A tryptophan sits in a strand of the target, a putative restriction endonuclease domain-containing protein from Pararhodospirillum, and a 64-residue minibinder lies alongside it. All structures and binding effects described here are computed; none has been measured.

Target sequence: MEAGMRVMSSPIRPQSWSWAEFVSYADSVQERAEFIDGLPVLQAAGTREHAQAVLGTATSLRVSLENTGCTAVTDGVWLRVGEDRFLPDVMVLPAGEPADGAREVTEALMIAEVMSGSTELRDRGRKWVAYRRLPSLRAYLLIDTVNHHVELFTQRKEAWSVVFLEEYHSITLPWPAEVTLPVHLLLGLSG

Starting binder: MKEEVVLYRGVLPSSLGLDKAYAVVDSLKAEYLAEGFEKRNILFEIEMDDERMAYYITARVYKD

In silico complex, binder last:
């Protein structure tokens, strides 16, 4: 039996998945994955600094928003934007959402992403473009644990702006409640 | 209490991309540090105006 021929085929575009195929995959591998442009995107394991910043951010938001009915969640619930599903590190969800057992949400008031370096411009551009399409979004935080730097995006007068903050600054937000968030706590740093 | 002074205000066409606005902020940070300003006293902001297709860049310093 001889099979010494190579067959050259036309370039094949990567095939996109259906949502149902993605959910089946995600359940089978027991890993955190995003669904972007019809394809699974696995999340890399985080550093200790990443985990501490996620905890610091989520805790600060949970405490500050305790009486608002809004909830702070960490990754594990998909945020749907169009056909894409993201797993932001921290989200603030509006009061009354999600229903018990929900695996995805379509609204977020705030999103925080913890970056393990300052150089992920590709992620800033792609995720920011997607997230700003959410009508519910009021604030977006990029938390850089390497440089101890936070970028705060807020919507003001129907325009978005970004303010560049260092660990010794504080964020003051008027909504959903008046809160002051010391940046060093968002970074997971000891006071 | 603290007085706010605008050190820089500029505009870029948004067609140049947000990366260019970030580069301007980085350049301003380096310039003001070299001039002896303390990082804690300067705040940088980019305002993204989709209607005017522009990025407005502002650096403010706070004086005691």
């Amino acid at each position: 039996m001889e099979a010494g021929m190579r067959v050259m085929s036309s370039p094949i575009r990567p095939q996109s998945w259906s949502w149902a195929e993605f959910v089946s995959y995600a359940d089978s591998v027991q890993e955190r994955a995003e669904f972007i442009d019809g394809l699974p995107v696995l999340q890399a394991a985080g550093t200790r600094e990443h985990a501490q910043a996620v905890l610091g951010t989520a805790t600060s938001l949970r405490v500050s928003l305790e009486n608002t009915g809004c909830t702070a969640v960490t990754d594990g619930v998909w945020l749907r934007v169009g056909e894409d599903r993201f797993l932001p590190d921290v989200m603030v969800l509006p009061a009354g959402e999600p229903a018990d057992g929900a695996r995805e949400v379509t609204e977020a008031l705030m999103i925080a992403e913890v970056m393990s370096g300052s150089t992920e411009l590709r992620d800033r551009g792609r995720k920011w473009v997607a997230y700003r399409r959410l009508p519910s979004l009021r604030a977006y935080l990029l938390i850089d644990t390497v440089n101890h730097h936070v970028e705060l995006f807020t919507q003001r007068k129907e325009a978005w702006s970004v303010v560049f903050l260092e660990e010794y600054h504080s964020i003051t937000l008027p909504w959903p409640a008046e809160v002051t968030l010391p940046v060093h706590l968002l970074l997971g740093l000891s006071g | 209490m603290k007085e706010e002074v605008v050190l820089y205000r500029g505009v870029l066409p948004s067609s140049l991309g947000l990366d260019k606005a970030y580069a301007v902020v980085d350049s301003l940070k380096a310039e003001y540090l070299a001039e002896g300003f303390e990082k804690r006293n300067i705040l940088f902001e980019i305002e993204m105006d989709d209607e005017r297709m522009a990025y407005y860049i502002t650096a403010r310093v706070y004086k005691d």

That tryptophan is W160, and every residue numbered above 100 belongs to the target. The binder's second strand pairs with the target's through backbone hydrogen bonds: F44 with F164, I46 with V162, and M48 with W160. Each step mutates the parent, meaning the best design so far.

Is binding lost with F44L/M48I? Yes, predicted binding declines. L44 still rests against F164, and both backbone bonds survive. The shorter, branched I48 keeps F153 and W160 but gives up methionine's contacts with W128, S161 and V162. That loss may outweigh a new salt bridge from binder K29 to E166.

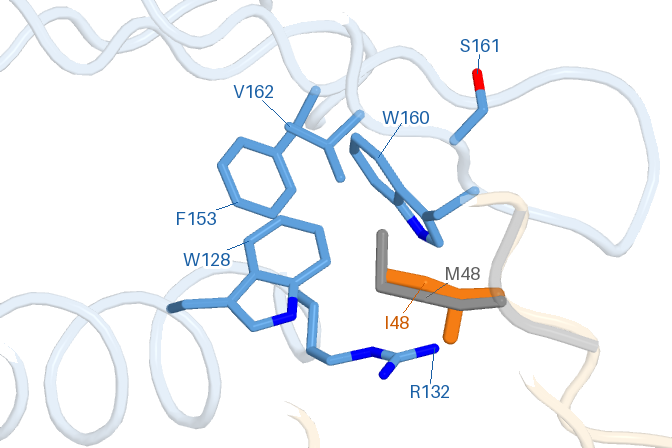
M48I beside target W128, F153 and W160, with the old side chain gray, the new one orange and target residues blue. Only one of the repeated predictions is pictured each time, with dashes for its possible hydrogen bonds; the text counts only contacts that most of the models share.

Is D19A/F44R better, worse, or the same as the parent for binding? About the same, in the prediction. Helix position 19 has no lasting target contact. R44 preserves the backbone bond and packing with F164 and, like K29, forms a salt bridge to E166, while K39 loses its own. The charge pairings may simply substitute for one another.

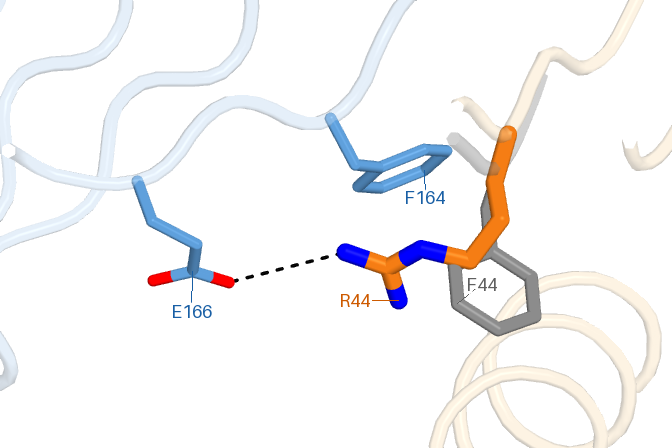
F44R beside target F164 and E166.

Is F44L/M48I/E51A a poorer binder than the parent? Yes, it is predicted to be poorer. A51 removes a negative loop charge near the target's E158, which ought to ease repulsion. However, L44 loses its packing against F164, I48 packs only against W160, and I46 loses its packing against V162. The sparser hydrophobic contact plausibly dominates.

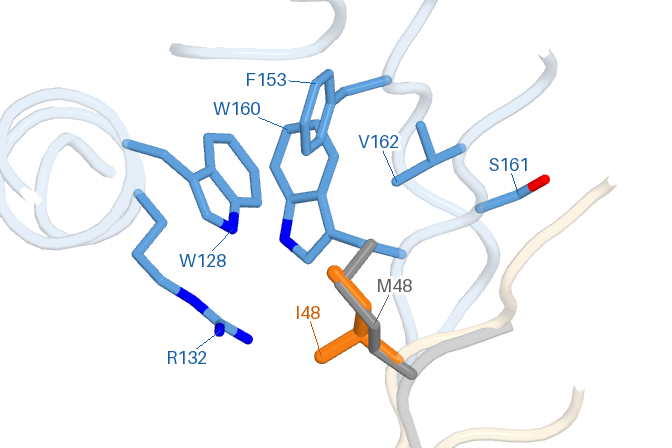
M48I with target F153, W160 and V162.

How does E3K/F37Y/R40Y/E47L affect the bound state? The modelled complex is stabilised, and this becomes the parent. Positions 3 and 37 make no stable target contact. In the pairing strand, L47 settles against S161, which glutamate only grazed. Loop residue 40 exchanges its hold on Y168 for a brush with H169, and the K39–E166 bridge and M48–W128 contact disappear. Leucine's packing may help, but its contribution is not isolated.

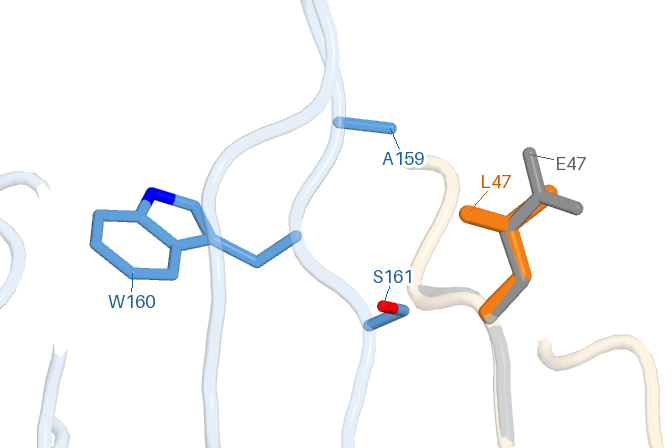
E47L beside target A159, W160 and S161.

Is E45A/I46V/L47Q neutral for binding? No, it is predicted to be highly detrimental. A45 still touches V163 but cannot make glutamate's salt bridge to R156 or hydrogen bond to S161. V46 retains isoleucine's partners, while Q47 only skims the target, and the binder shifts. Positions 45 and 47 may together help hold the strand in place.

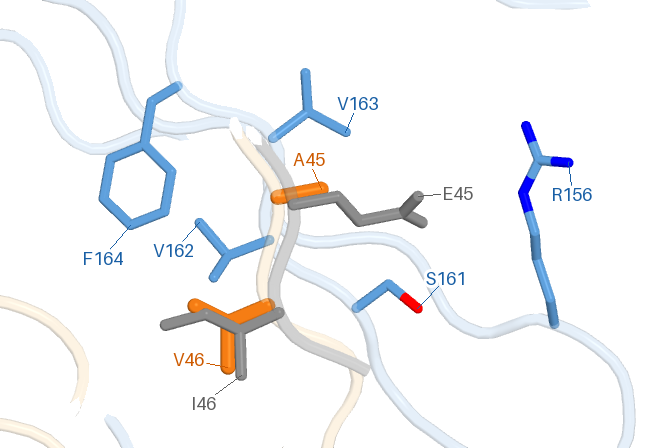
E45A and I46V with target R156 and S161 through F164.

Good or bad for binding: E38L/M48I? Neither, by prediction, so the parent stays. Loop position 38 remains off the interface. I48 trades F153 and S161 for W128 while keeping W160 and V162, and E45 and I46 lose some packing. Isoleucine appears tolerable in this setting.

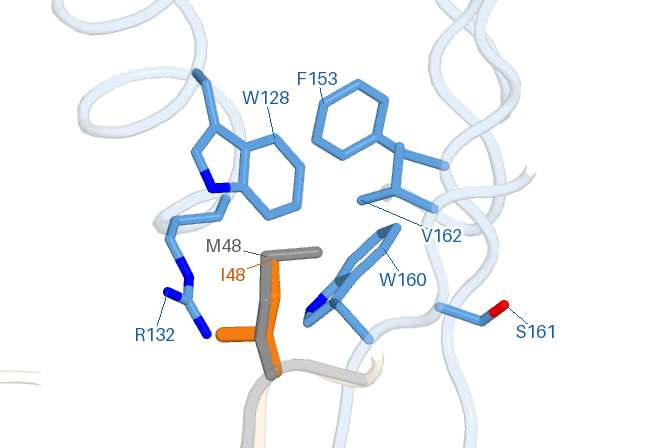
M48I among target W128, W160 and V162.

Is binding lost with Y22F/F44M/L47S/M48P? Yes, computed binding falls. Without its hydroxyl, helix residue 22 loses the hydrogen bond to E151. Proline has no backbone NH to donate, and the bond from position 48 to W160 disappears. The binder shifts: M44 takes over V162 from I46, S47 only grazes A159, and E45 leaves R156. New helix contacts, including a D26–R124 salt bridge, apparently cannot repay the disrupted pairing.

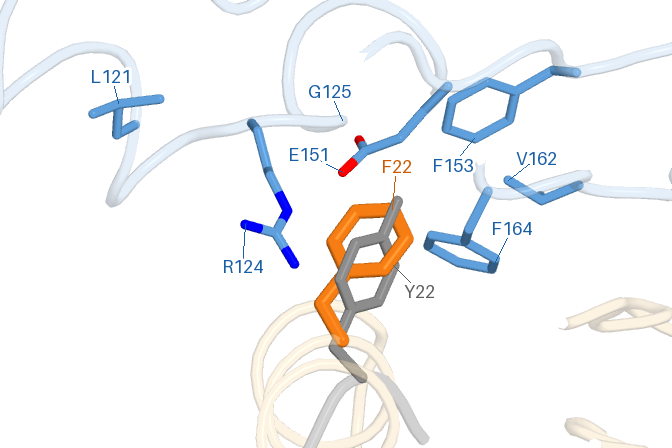
Y22F near target R124, E151, F153 and F164.

Does L7K/V11T/M48I bind better than the parent, worse, or the same? Better, the prediction says, and all three mutations carry forward. Positions 7 and 11, in the first strand, become more polar without engaging the target. I48 keeps its backbone bond and its packing with W160 and V162, but loses F153 and S161. The contacts do not explain the gain.

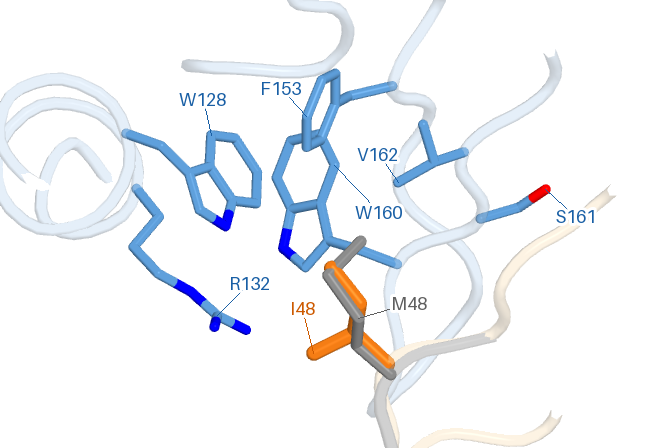
M48I alongside target F153, W160, S161 and V162.

Is E38K/Y40E/N41D/I48M a poorer binder than this new parent? No, it is predicted to be equivalent, and is not kept. Loop positions 38 and 41 stay clear of the target, while E40 adds a backbone hydrogen bond to Y168. M48 reaches W128, F153 and S161 again, so touching more residues need not improve a design.

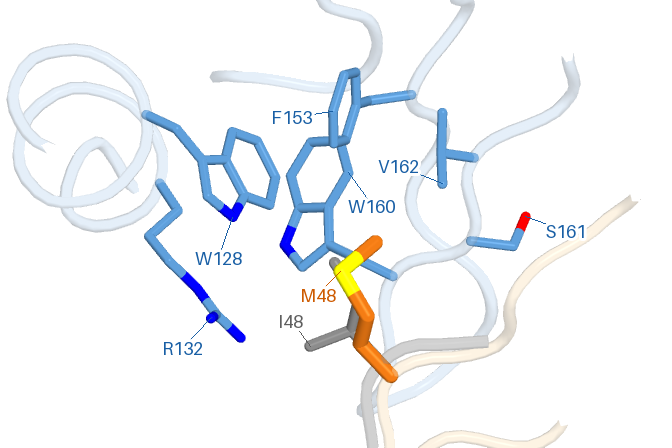
I48M with target W128, F153 and S161.

How would you characterise the impact of A23E/Y40E/I48M/Y56H on the bound state? Its computed stability is essentially unaltered. Neither helix position 23 nor third-strand position 56 engages the target. E40 gains a backbone hydrogen bond to H169 and M48 adds W128 and F153, but L47 lifts off A159 and S161. These changes may cancel out.

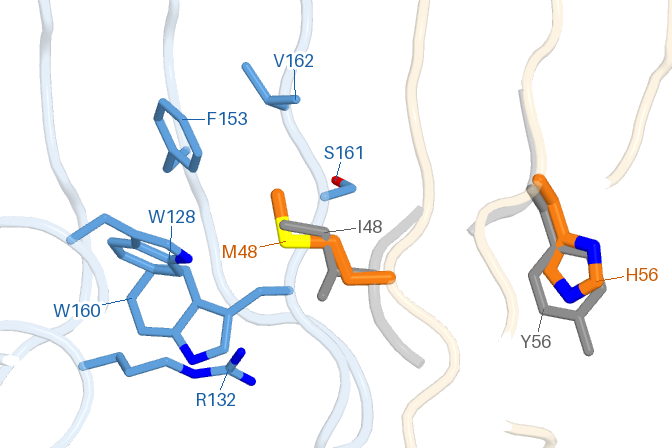
I48M and Y56H with target W128, F153 and W160.

Is K39Y/E45Q/I46V/L47V a neutral change? No, predicted binding suffers badly. Loop residue 39 moves from E166 to Y168. Q45 keeps the hydrogen bond to S161 but has no charge, and V46 stays paired with V162. The shorter V47 scarcely reaches A159 and S161, and I48 loses V162. Looser packing or the missing charge near R156 could be responsible, though the contacts change little for so large a drop.

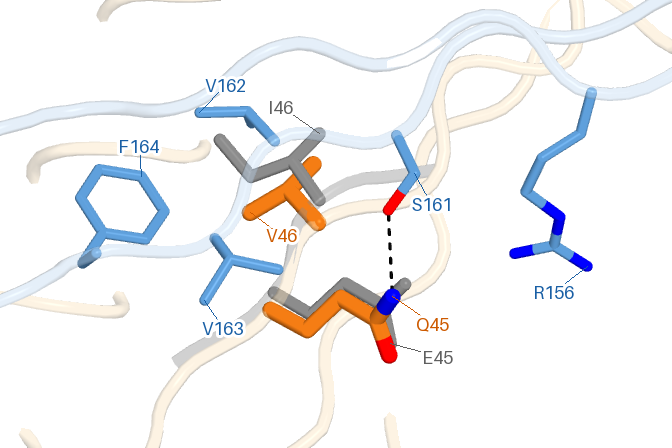
I46V and E45Q beside target R156, S161, V162 and F164.

Good or bad for binding: Y40F/L47T/I48F/D50L? Very bad, as modelled. F40 still lies against Y168, T47 replaces leucine's packing with a hydrogen bond to S161, and F48 adds F153. In the following loop, L50 cannot form aspartate's salt bridge with R132. Losing that pair is a plausible cause, although the other mutations may share the cost.

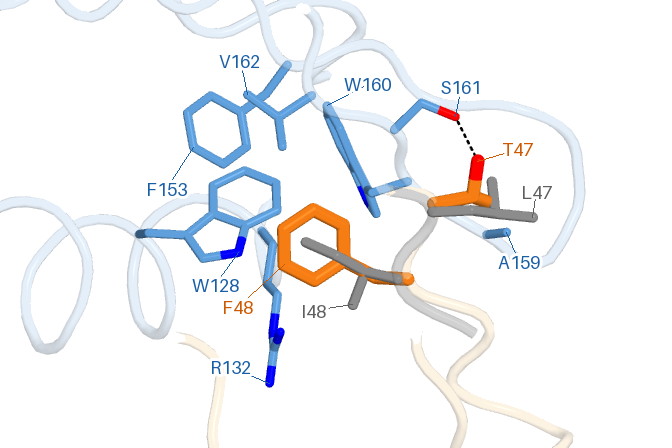
I48F and L47T with target F153, A159, W160 and S161.

Is binding lost with E45Y/I48V? Yes, it is expected to decline sharply. Y45 keeps contact with V163 but loses the hydrogen bond to S161. The smaller V48 holds W160 and no longer reaches V162. Either loss could matter, and a new contact between binder L18 and F153 does not rescue the design.

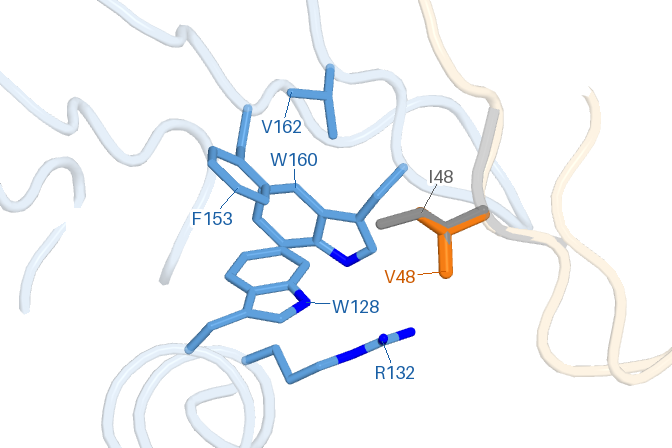
I48V near target W160 and V162.

Can you tell whether K39Q/F44Y is better, worse, or the same as the parent? Its predicted binding is about the same. Q39 leaves E166 and merely brushes Y168. Y44 reproduces phenylalanine's backbone bond and packing with F164, so the added hydroxyl seems to matter little.

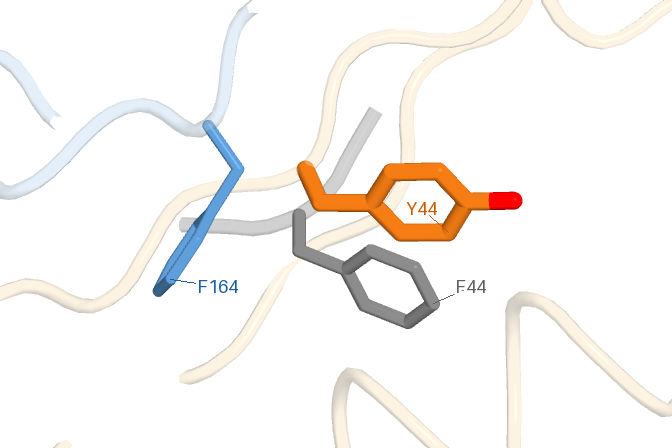
F44Y beside target F164.

Is S14D/F44L a poorer binder than the parent? No, it is predicted to be better, and it becomes the parent. Loop position 14 has no lasting target contact before or after. L44 keeps the backbone bond to F164 but loses the packing, while Y40 gains contact with H169. This offers no clear explanation, and since F44L also appeared in two poorer variants, leucine alone cannot take the credit.

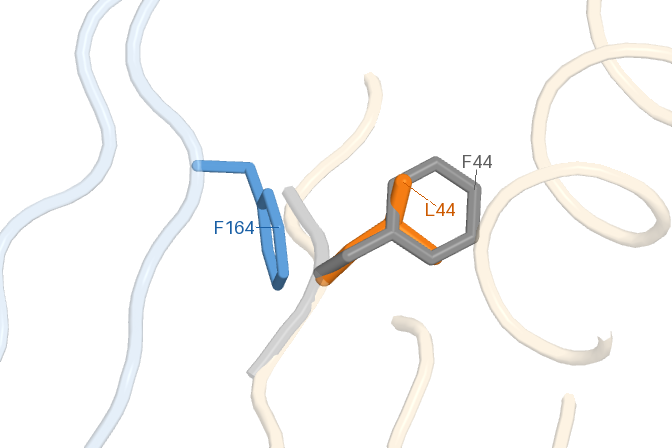
F44L beside target F164.

What does L12I/E38L do to the bound state? It leaves the predicted stability about where it was. Neither first-strand position 12 nor loop position 38 holds on to the target with either side chain, and the parent stands.

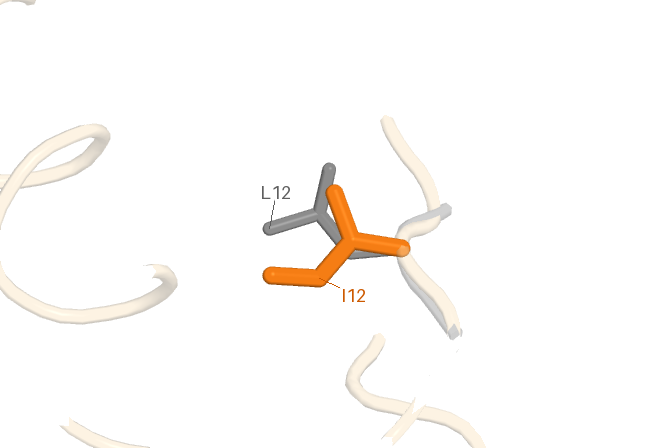
L12I, with no target residue close enough to be drawn.

The best design overall therefore carries E3K/L7K/V11T/S14D/F37Y/R40Y/F44L/E47L/M48I. It is predicted to bind far better than the starting design, and its interface is modelled with confidence.

Final binder: MKKEVVKYRGTLPDSLGLDKAYAVVDSLKAEYLAEGYEKYNILLEILIDDERMAYYITARVYKD

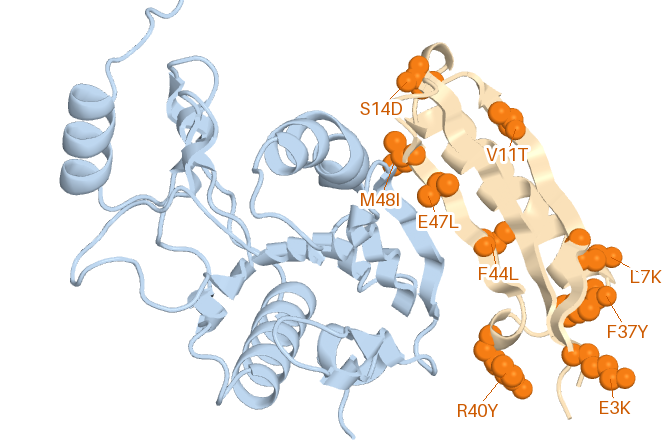
The final complex, with the target pale blue, the binder pale orange and side chains that differ from the start as orange spheres.

So what does this target want? The predictions favor a strand whose positions 44, 46 and 48 pair through the backbone with F164, V162 and W160. Position 44 accepts several side chains, whereas 48 suits isoleucine or methionine against W160 and V162. Between them, the favored residues are glutamate at 45 to hydrogen bond with S161, isoleucine at 46 against F164, and leucine at 47 over A159 and S161.

Around that strand, the best model bonds the Y22 hydroxyl to E151, covers F164 with Y22 and V25, and rests Y40 on H169. Opposite charges flank the pairing, with D50 meeting R132, and K29 and K39 meeting E166. The predictions discourage proline in the pairing strand, replacing E45 or D50, shrinking 46 or 48 to valine, and exchanging L47 for something smaller or polar, although each warning comes from mutations made in combination.